User: The target is a YokE-like PH domain-containing protein from unclassified Nitrospirota, possibly just one domain of it: MENDLIARLKEVLTDKNYRDIPLDFVVEHVREAVKGRAIKAFHVNEHIPNGYEDQGAFNLLIVTAGNHLFDCVVGEEYFRYDAVAIKAIDKVQVIDGQWENKETNKTEQFLSLRLSHGDESHIALSLDDAERPSLKALADTILTVRNPEP

The starting design is a 68-residue minibinder: SPKPTPISLVRKAIKIARERGIKLTASEESKEIIKEILVEDVSGGSEALAEIIVDMVSLKQLELLLKE

Modelled complex:
Amino acid sequence: MENDLIARLKEVLTDKNYRDIPLDFVVEHVREAVKGRAIKAFHVNEHIPNGYEDQGAFNLLIVTAGNHLFDCVVGEEYFRYDAVAIKAIDKVQVIDGQWENKETNKTEQFLSLRLSHGDESHIALSLDDAERPSLKALADTILTVRNPEP
Amino acid sequence: SPKPTPISLVRKAIKIARERGIKLTASEESKEIIKEILVEDVSGGSEALAEIIVDMVSLKQLELLLKE
Repeated sequence: MENDLIARLKEVLTDKNYRDIPLDFVVEHVREAVKGRAIKAFHVNEHIPNGYEDQGAFNLLIVTAGNHLFDCVVGEEYFRYDAVAIKAIDKVQVIDGQWENKETNKTEQFLSLRLSHGDESHIALSLDDAERPSLKALADTILTVRNPEP
Repeated sequence: SPKPTPISLVRKAIKIARERGIKLTASEESKEIIKEILVEDVSGGSEALAEIIVDMVSLKQLELLLKE
């Protein structure tokens, strides 16, 4: 799973908006944050919830063994994260819907995941089929931890 | 890029508001205006998606977008 995360980061960092972020910088900080715990799911959320000031930054969501969510913000010379036990998340809201993209005249699928802890909430959103599978896997992993099969 | 992102849709809504002569500020009132434009002109009537997108944008993020 770490190799899949690194491959995804390589792909994300080819985007001109993130191109100045060194891959080794991100990988080193992710490894330090998760401290060798296995990665169960991850998602790159290209919009940064809750008001990051830096343009060219992205949000990286990671669920690890031990069932913590790492809500990472990655920028050019900036790596920050909050680690939250999944069982401490107050509400998980998943919305799966459709929208009509007026630029392409196509009906598109969207998937959103809202995580509430206290008065704070964090939102991850996929507007297309390319990013949907990783967001779905992240949401399913979080929901399975919160509501395990009997 | 042809790939839509939440921020790119907000930028389009800001452009539309400005073309209509609507003054936007880094405020909750302006977020409501952006939401209405998203519903009408960007997301094809999806109020749920428009609300999600606007909720993802903080007032600090909106301030930065308006300076573009």

What is the site like?

Expert: The target's strands offer a greasy patch of W99, F110, I123 and L125, extended by loop residue L127. Around it lie R114, the E100–E103 stretch and the E46–Q55 loop. All structures and outcomes here are computed, so none reflects a measured affinity. Each step edits the parent, meaning the best binder so far, and is compared with it.

User: The first edit is R11->I, in helix 1, where the arginine has no steady target contact. Is predicted binding up, down or flat?

Expert: Far down. I11 rests against target W99 and L127, but the binder sits differently. The new greasy side chain may encourage a poorer arrangement.

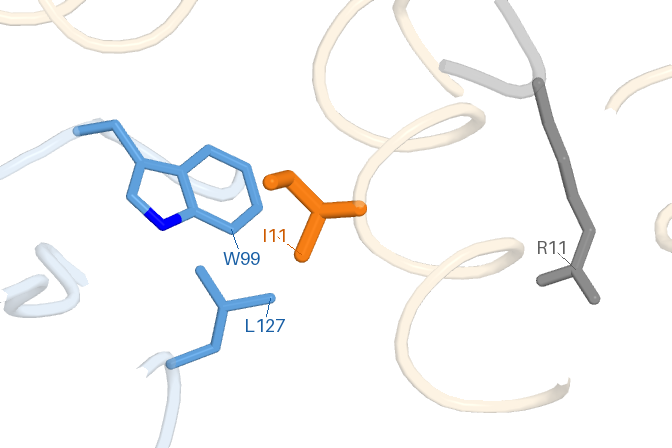
R11->I near target W99 and L127, with the old binder laid onto the new pose; close-ups show old side chains gray, new ones orange and target residues blue. Each close-up shows one of several predicted models, with close polar atoms joined by dashes; the discussion ignores those that don't recur across predictions.

User: Is P4->K/K12->P/E68->G likely to make the binder stickier? P4 lies on target W99 and L127, K12 meets target E103, and E68 is free.

Expert: No, likely less sticky. K4 keeps those partners and adds a salt bridge to target E108, but P12 only grazes E103, and binder P6 and I52 lose some packing. Proline may disturb helix 1, though the edits aren't separated.

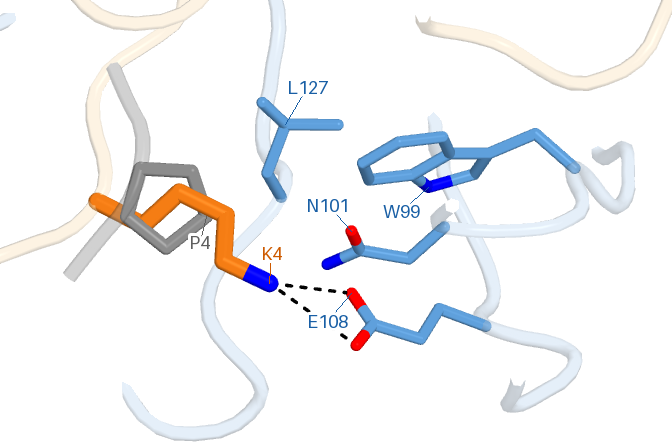
P4->K with target W99, N101, E108 and L127.

User: L64, in helix 4, has no lasting target contact. Is L64->K predicted to be deleterious?

Expert: No, it is about neutral. K64 hydrogen-bonds to the backbone of target E53, but such a peripheral bond probably gains little over bonding to water. The parent stays.

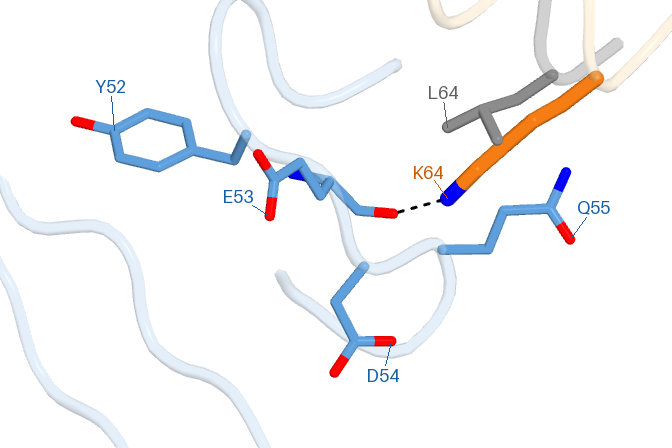
L64->K with target Y52, E53, D54 and Q55.

User: Give a predicted verdict on I7->E/I52->A/M56->L: tighter, looser or the same? I7 makes no steady contact. In helix 3, I52 covers target F110, S112 and L125, and M56 covers H47, I123 and L125.

Expert: Much looser, with no reliable placement on the target. Shrinking one central side chain and reshaping another plausibly spoils the fit, though E7 could contribute.

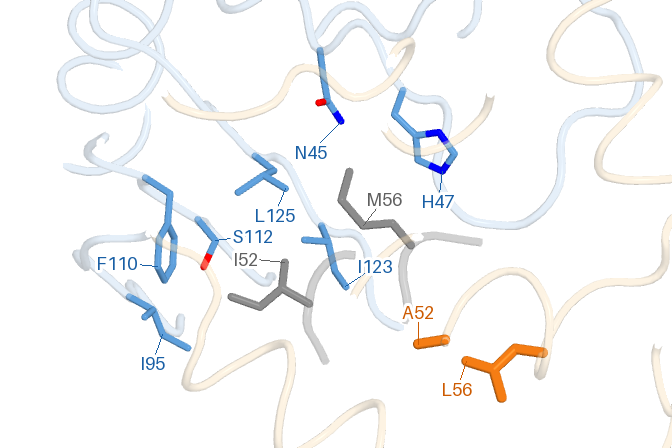
M56->L and I52->A laid onto the parent's pose, near target H47, F110, I123 and L125.

User: Next is G44->D/V57->T/Q61->H. G44 pairs its backbone with target E100, V57 is free, and Q61 brushes target I48 and G51. Which way does predicted binding go?

Expert: Sharply down, and no convincing complex forms. One possibility is that the binder's loop needs glycine's flexibility, or that aspartate is repelled by target E100.

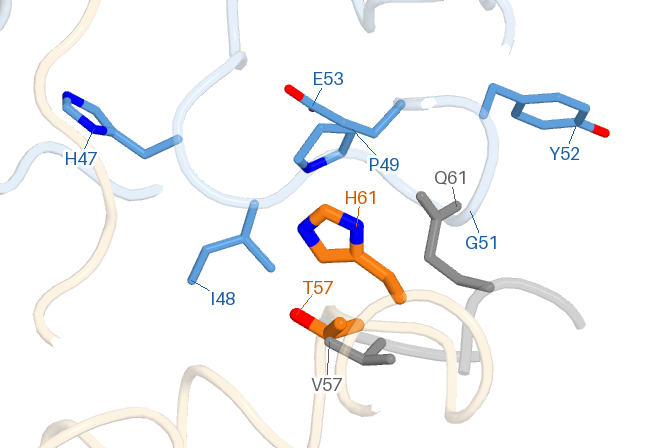
Q61->H and V57->T near target H47, I48, P49 and G51.

User: V42, in helix 2, only skims target W99 through K102. Should V42->A make the binder stickier?

Expert: No, likely far less sticky, with its position left uncertain. Such faint contacts don't explain so large a loss. Valine may brace the neighbouring binder loop that pairs with target E100.

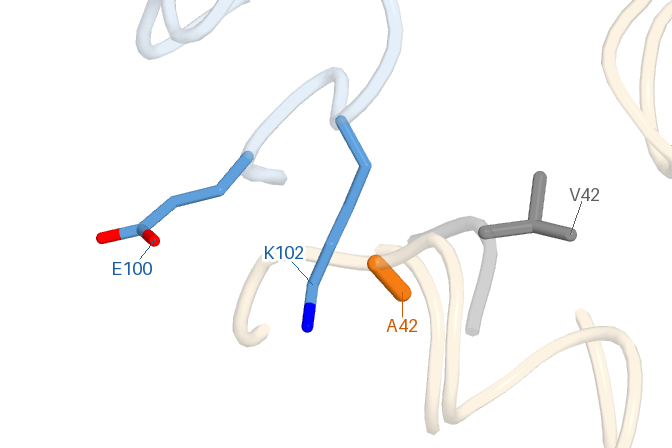
V42->A laid onto the parent's pose, with target E100 and K102.

User: Is a bigger residue at that lightly touching position, V42->W, expected to be deleterious?

Expert: Yes, severely, again without a dependable pose. Since both shrinking and enlarging it hurt, the position seems to need something close to valine's size.

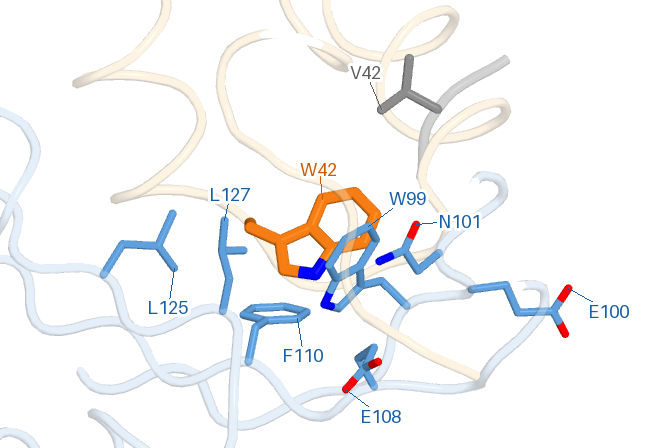
V42->W laid onto the parent's pose, near target W99, E100, N101 and F110.

User: S46, in the loop before helix 3, leans on target W99. What is the predicted verdict on S46->N?

Expert: Tighter, so this becomes the parent. N46 keeps W99 and hydrogen-bonds to the backbone of target Q98, which its longer amide probably reaches more easily than serine's hydroxyl. Binder K3 gains a salt bridge to target D128, while P6 and M56 leave target H47 and I52 leaves F110.

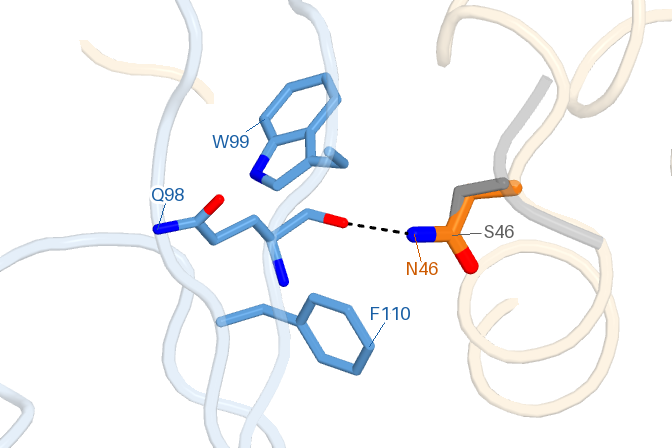
S46->N with target Q98, W99 and F110.

User: Consider N46->V/I52->L/Q61->S. N46 holds target Q98 and W99, I52 lies on S112 and L125, and Q61 now bonds to H47 and touches I48 and P49. Up, down or flat in the prediction?

Expert: Far down, with no trustworthy pose. Valine cannot make asparagine's side-chain bond, serine has less reach than glutamine, and leucine branches differently from isoleucine. Any of these might be responsible.

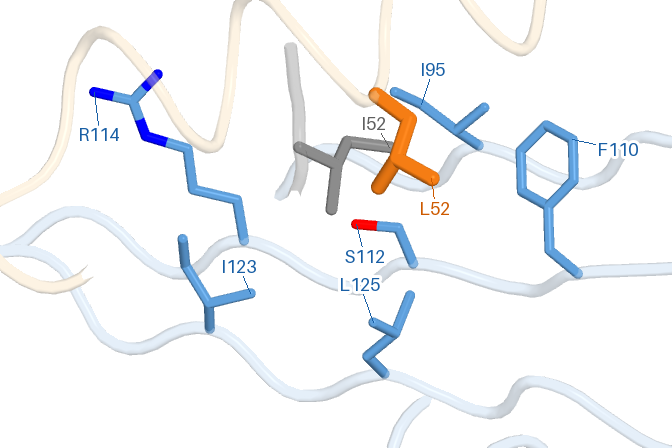
I52->L near target I95, F110, S112 and L125.

User: Is V42->I/N46->S/L64->K likely to add stickiness? In this parent V42 pairs backbones with target K102, N46 bonds to Q98, and L64 rests on N50 and G51.

Expert: No, it likely loses some. I42 keeps its backbone bond and K64 gains a hydrogen bond and salt bridge with target E53, but S46 hardly reaches Q98 or W99. Undoing the earlier gain at 46 is the natural suspect.

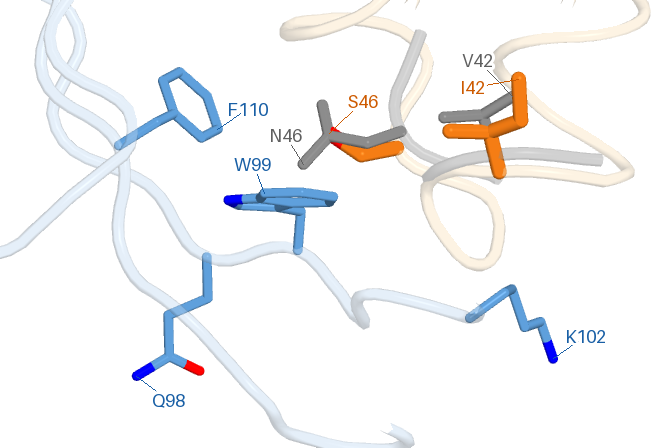
V42->I and N46->S with target Q98, W99, K102 and F110.

User: V57, just past helix 3, has no steady partner. Is V57->D deleterious to predicted binding?

Expert: Yes. D57 hydrogen-bonds to target H47, and binder P6 and M56 regain contact there, so the contacts don't account for the drop. Stripping water from a charged group may cost more than the bond returns.

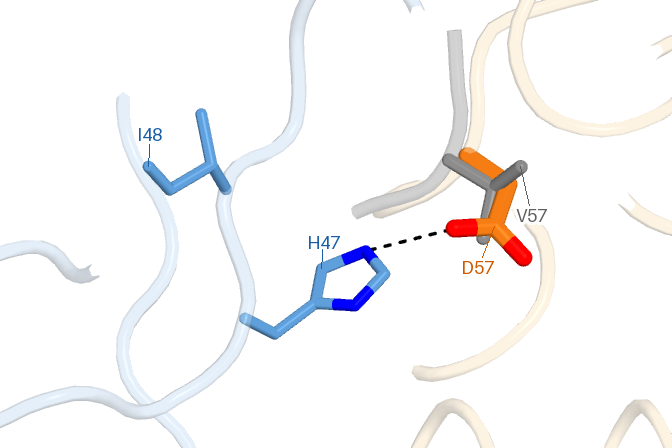
V57->D with target H47 and I48.

User: What verdict is predicted for K3->H/L49->M/V57->H? K3 bridges to target D128, V57 is free, and L49, in helix 3, spans target W99, F110, L125 and L127.

Expert: Looser. H3 trades the salt bridge for packing and backbone bonds at target L127 and D128, and H57 makes only glancing contact. M49 keeps just W99 and F110, suggesting that methionine fills the patch less well.

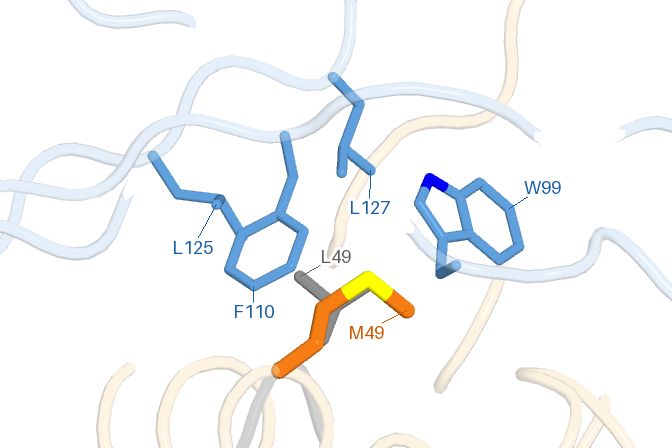
L49->M with target W99, F110, L125 and L127.

User: In V42->A/M56->V/V57->D, V42 pairs with target K102, M56 covers I123 and L125, and V57 has no partner. Does predicted binding rise, fall or hold?

Expert: It falls steeply, leaving no credible complex. A42 and D57 have each hurt alone, so this says little about V56.

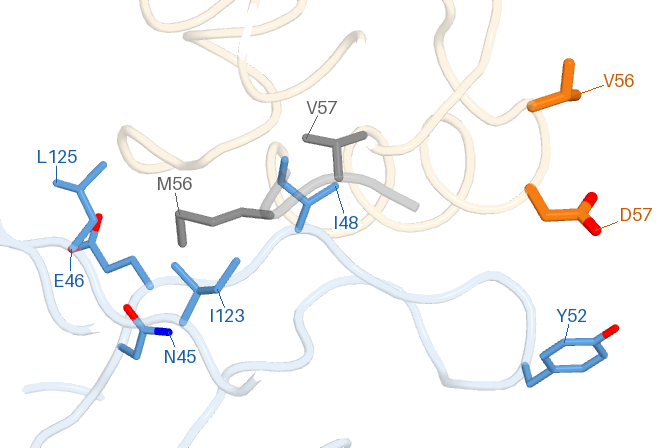
M56->V and V57->D laid onto the parent's pose, near target I48, I123 and L125.

User: Would L49->F/I53->V/L65->A likely be stickier? L49 spans the greasy patch, I53 touches target L125, and L65 touches target I48.

Expert: No, likely less sticky. F49 misses L125, V53 scarcely reaches it, and A65 lets go of I48. Binder P6 also comes off L125 and L127, and N46 off W99. The ring may prop the surfaces apart while the smaller residues leave gaps.

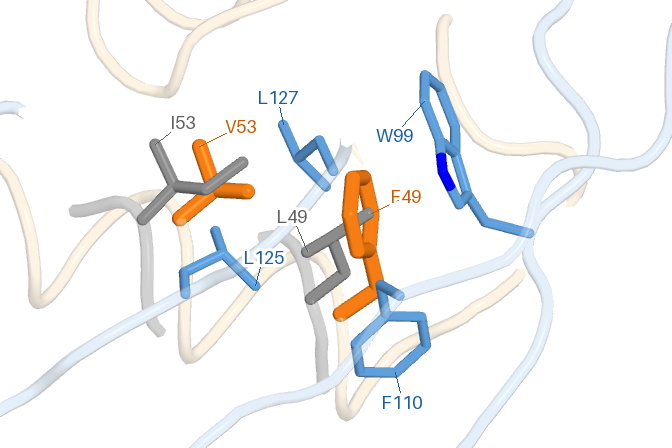
L49->F and I53->V with target W99, F110, L125 and L127.

User: D55, in helix 3, lies against target R114 and forms a salt bridge with it. Is D55->I expected to do harm?

Expert: Yes, it is deleterious. I55 settles on target I123 instead, and that greasy contact apparently cannot replace the charge pair.

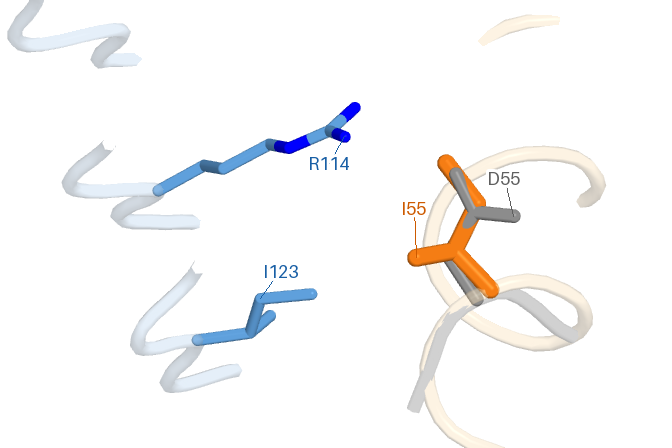
D55->I with target R114 and I123.

User: Tighter, looser or the same, as modelled, for I7->Y/L49->W/I52->Y? I7 touches target I48, L49 spans the patch, and I52 covers target S112 and L125.

Expert: Much looser. Y7 only brushes I48, W49 keeps just W99 and F110, and Y52 lies on I95, S112 and R114. Binder P6, W49 and Y52 all miss target L125. Despite some gains elsewhere, the rings seem too bulky for a close fit.

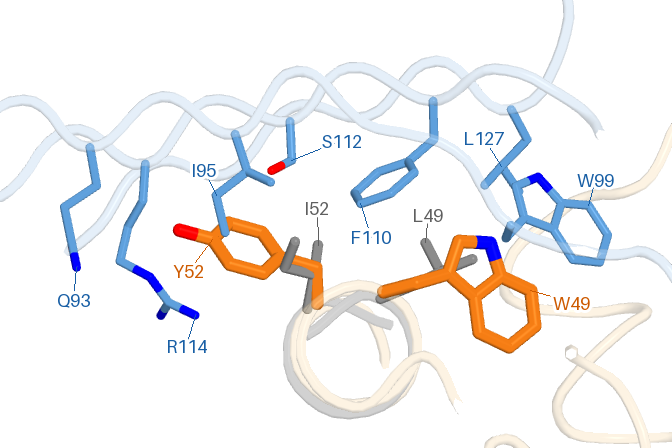
I52->Y and L49->W near target I95, W99, F110, S112 and R114.

User: What about L49->K alone, replacing the leucine on target W99, F110, L125 and L127? Is the prediction up, down or flat?

Expert: Far down, with no settled pose. Lysine would put a charge among nonpolar side chains, which is probably too costly.

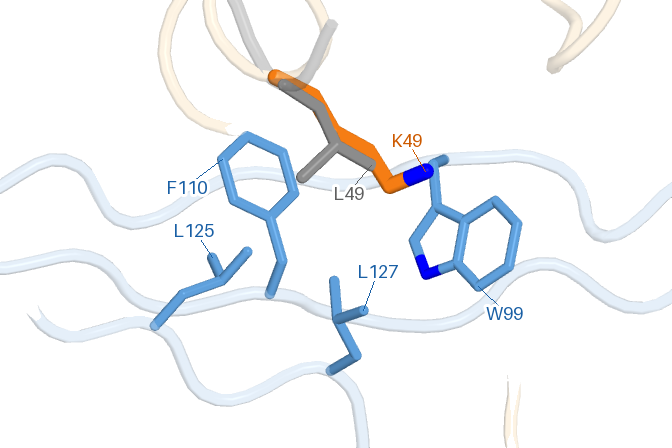
L49->K with target W99, F110, L125 and L127.

User: Is K3->R/V42->Q/K60->R likely to be stickier? K3 bridges to target D128, V42 pairs with K102, and K60 touches G51.

Expert: No, likely less so. R3 keeps the bridge and adds contact with target E131, but R60 has no steady partner and Q42 loses the K102 bond. Although binder E40 picks up K102, S43 and G44 lose their backbone bonds to target E100. That fits valine bracing this loop, without proving it.

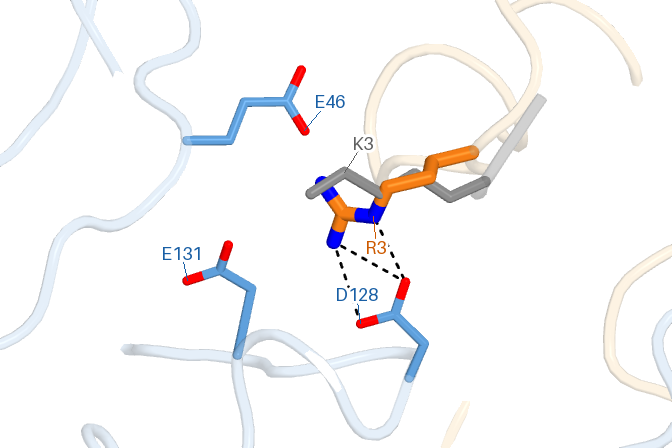
K3->R with target E46, D128 and E131.

User: Is I7->V/K12->R/L64->Y predicted to be deleterious? I7 touches target I48, K12 bridges to E103, and L64 rests on N50 and G51.

Expert: No, it is advantageous, and all three edits are kept. V7 retains I48 and adds packing and a backbone hydrogen bond with target E46. R12 keeps the salt bridge and also bonds to N101. Y64 spreads over P49, N50 and G51 and bonds to Q55. Each seems to extend an existing contact at the rim, though none can be credited individually.

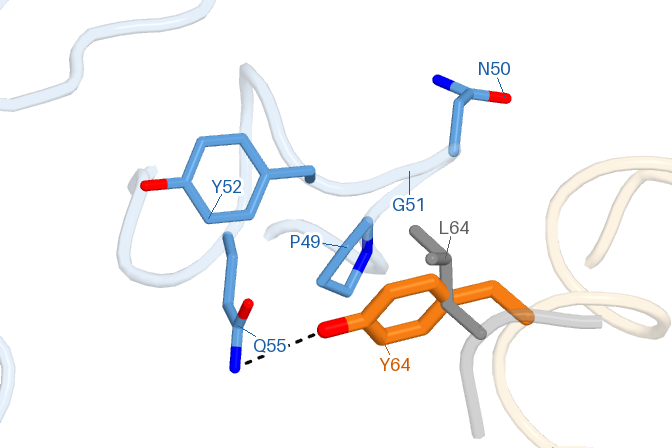
L64->Y with target P49, N50, G51, Y52 and Q55.

User: Which design is best overall?

Expert: That one, which carries I7->V/K12->R/S46->N/L64->Y. It is predicted to bind far better than the start, with a confidently modelled interface.

Its sequence is: SPKPTPVSLVRRAIKIARERGIKLTASEESKEIIKEILVEDVSGGNEALAEIIVDMVSLKQLEYLLKE

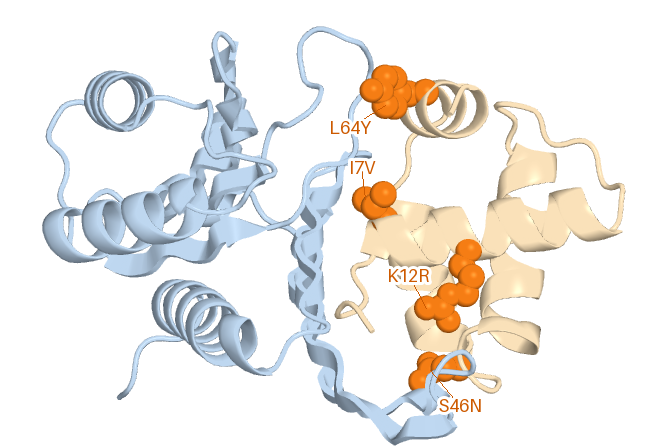
The final complex, with the target pale blue, the binder pale orange and side chains that differ from the start as orange spheres.

User: So what does this target want from a binder?

Expert: The predictions favor medium-sized nonpolar side chains on the greasy patch. Binder L49 is central, flanked by I52, I53 and M56, with P4, P6 and L9 covering target W99, L125 and L127 between them. They also favor binder V42, S43 and G44 pairing backbones with target K102 and E100, and an asparagine at 46 reaching target Q98.

Around the edge, they favor complementary charges: binder D55 with target R114, K3 with D128, and R12 with E103. Binder V7 and Y64 suit the target's E46–Q55 loop, though the evidence for them and R12 is joint.

They argue against a charge at binder position 49, a much smaller or larger residue at 42, isoleucine at 11 or 55, and aspartate at 57. Aromatic rings at 49 and 52 also look unfavorable, though they appear only in combined edits.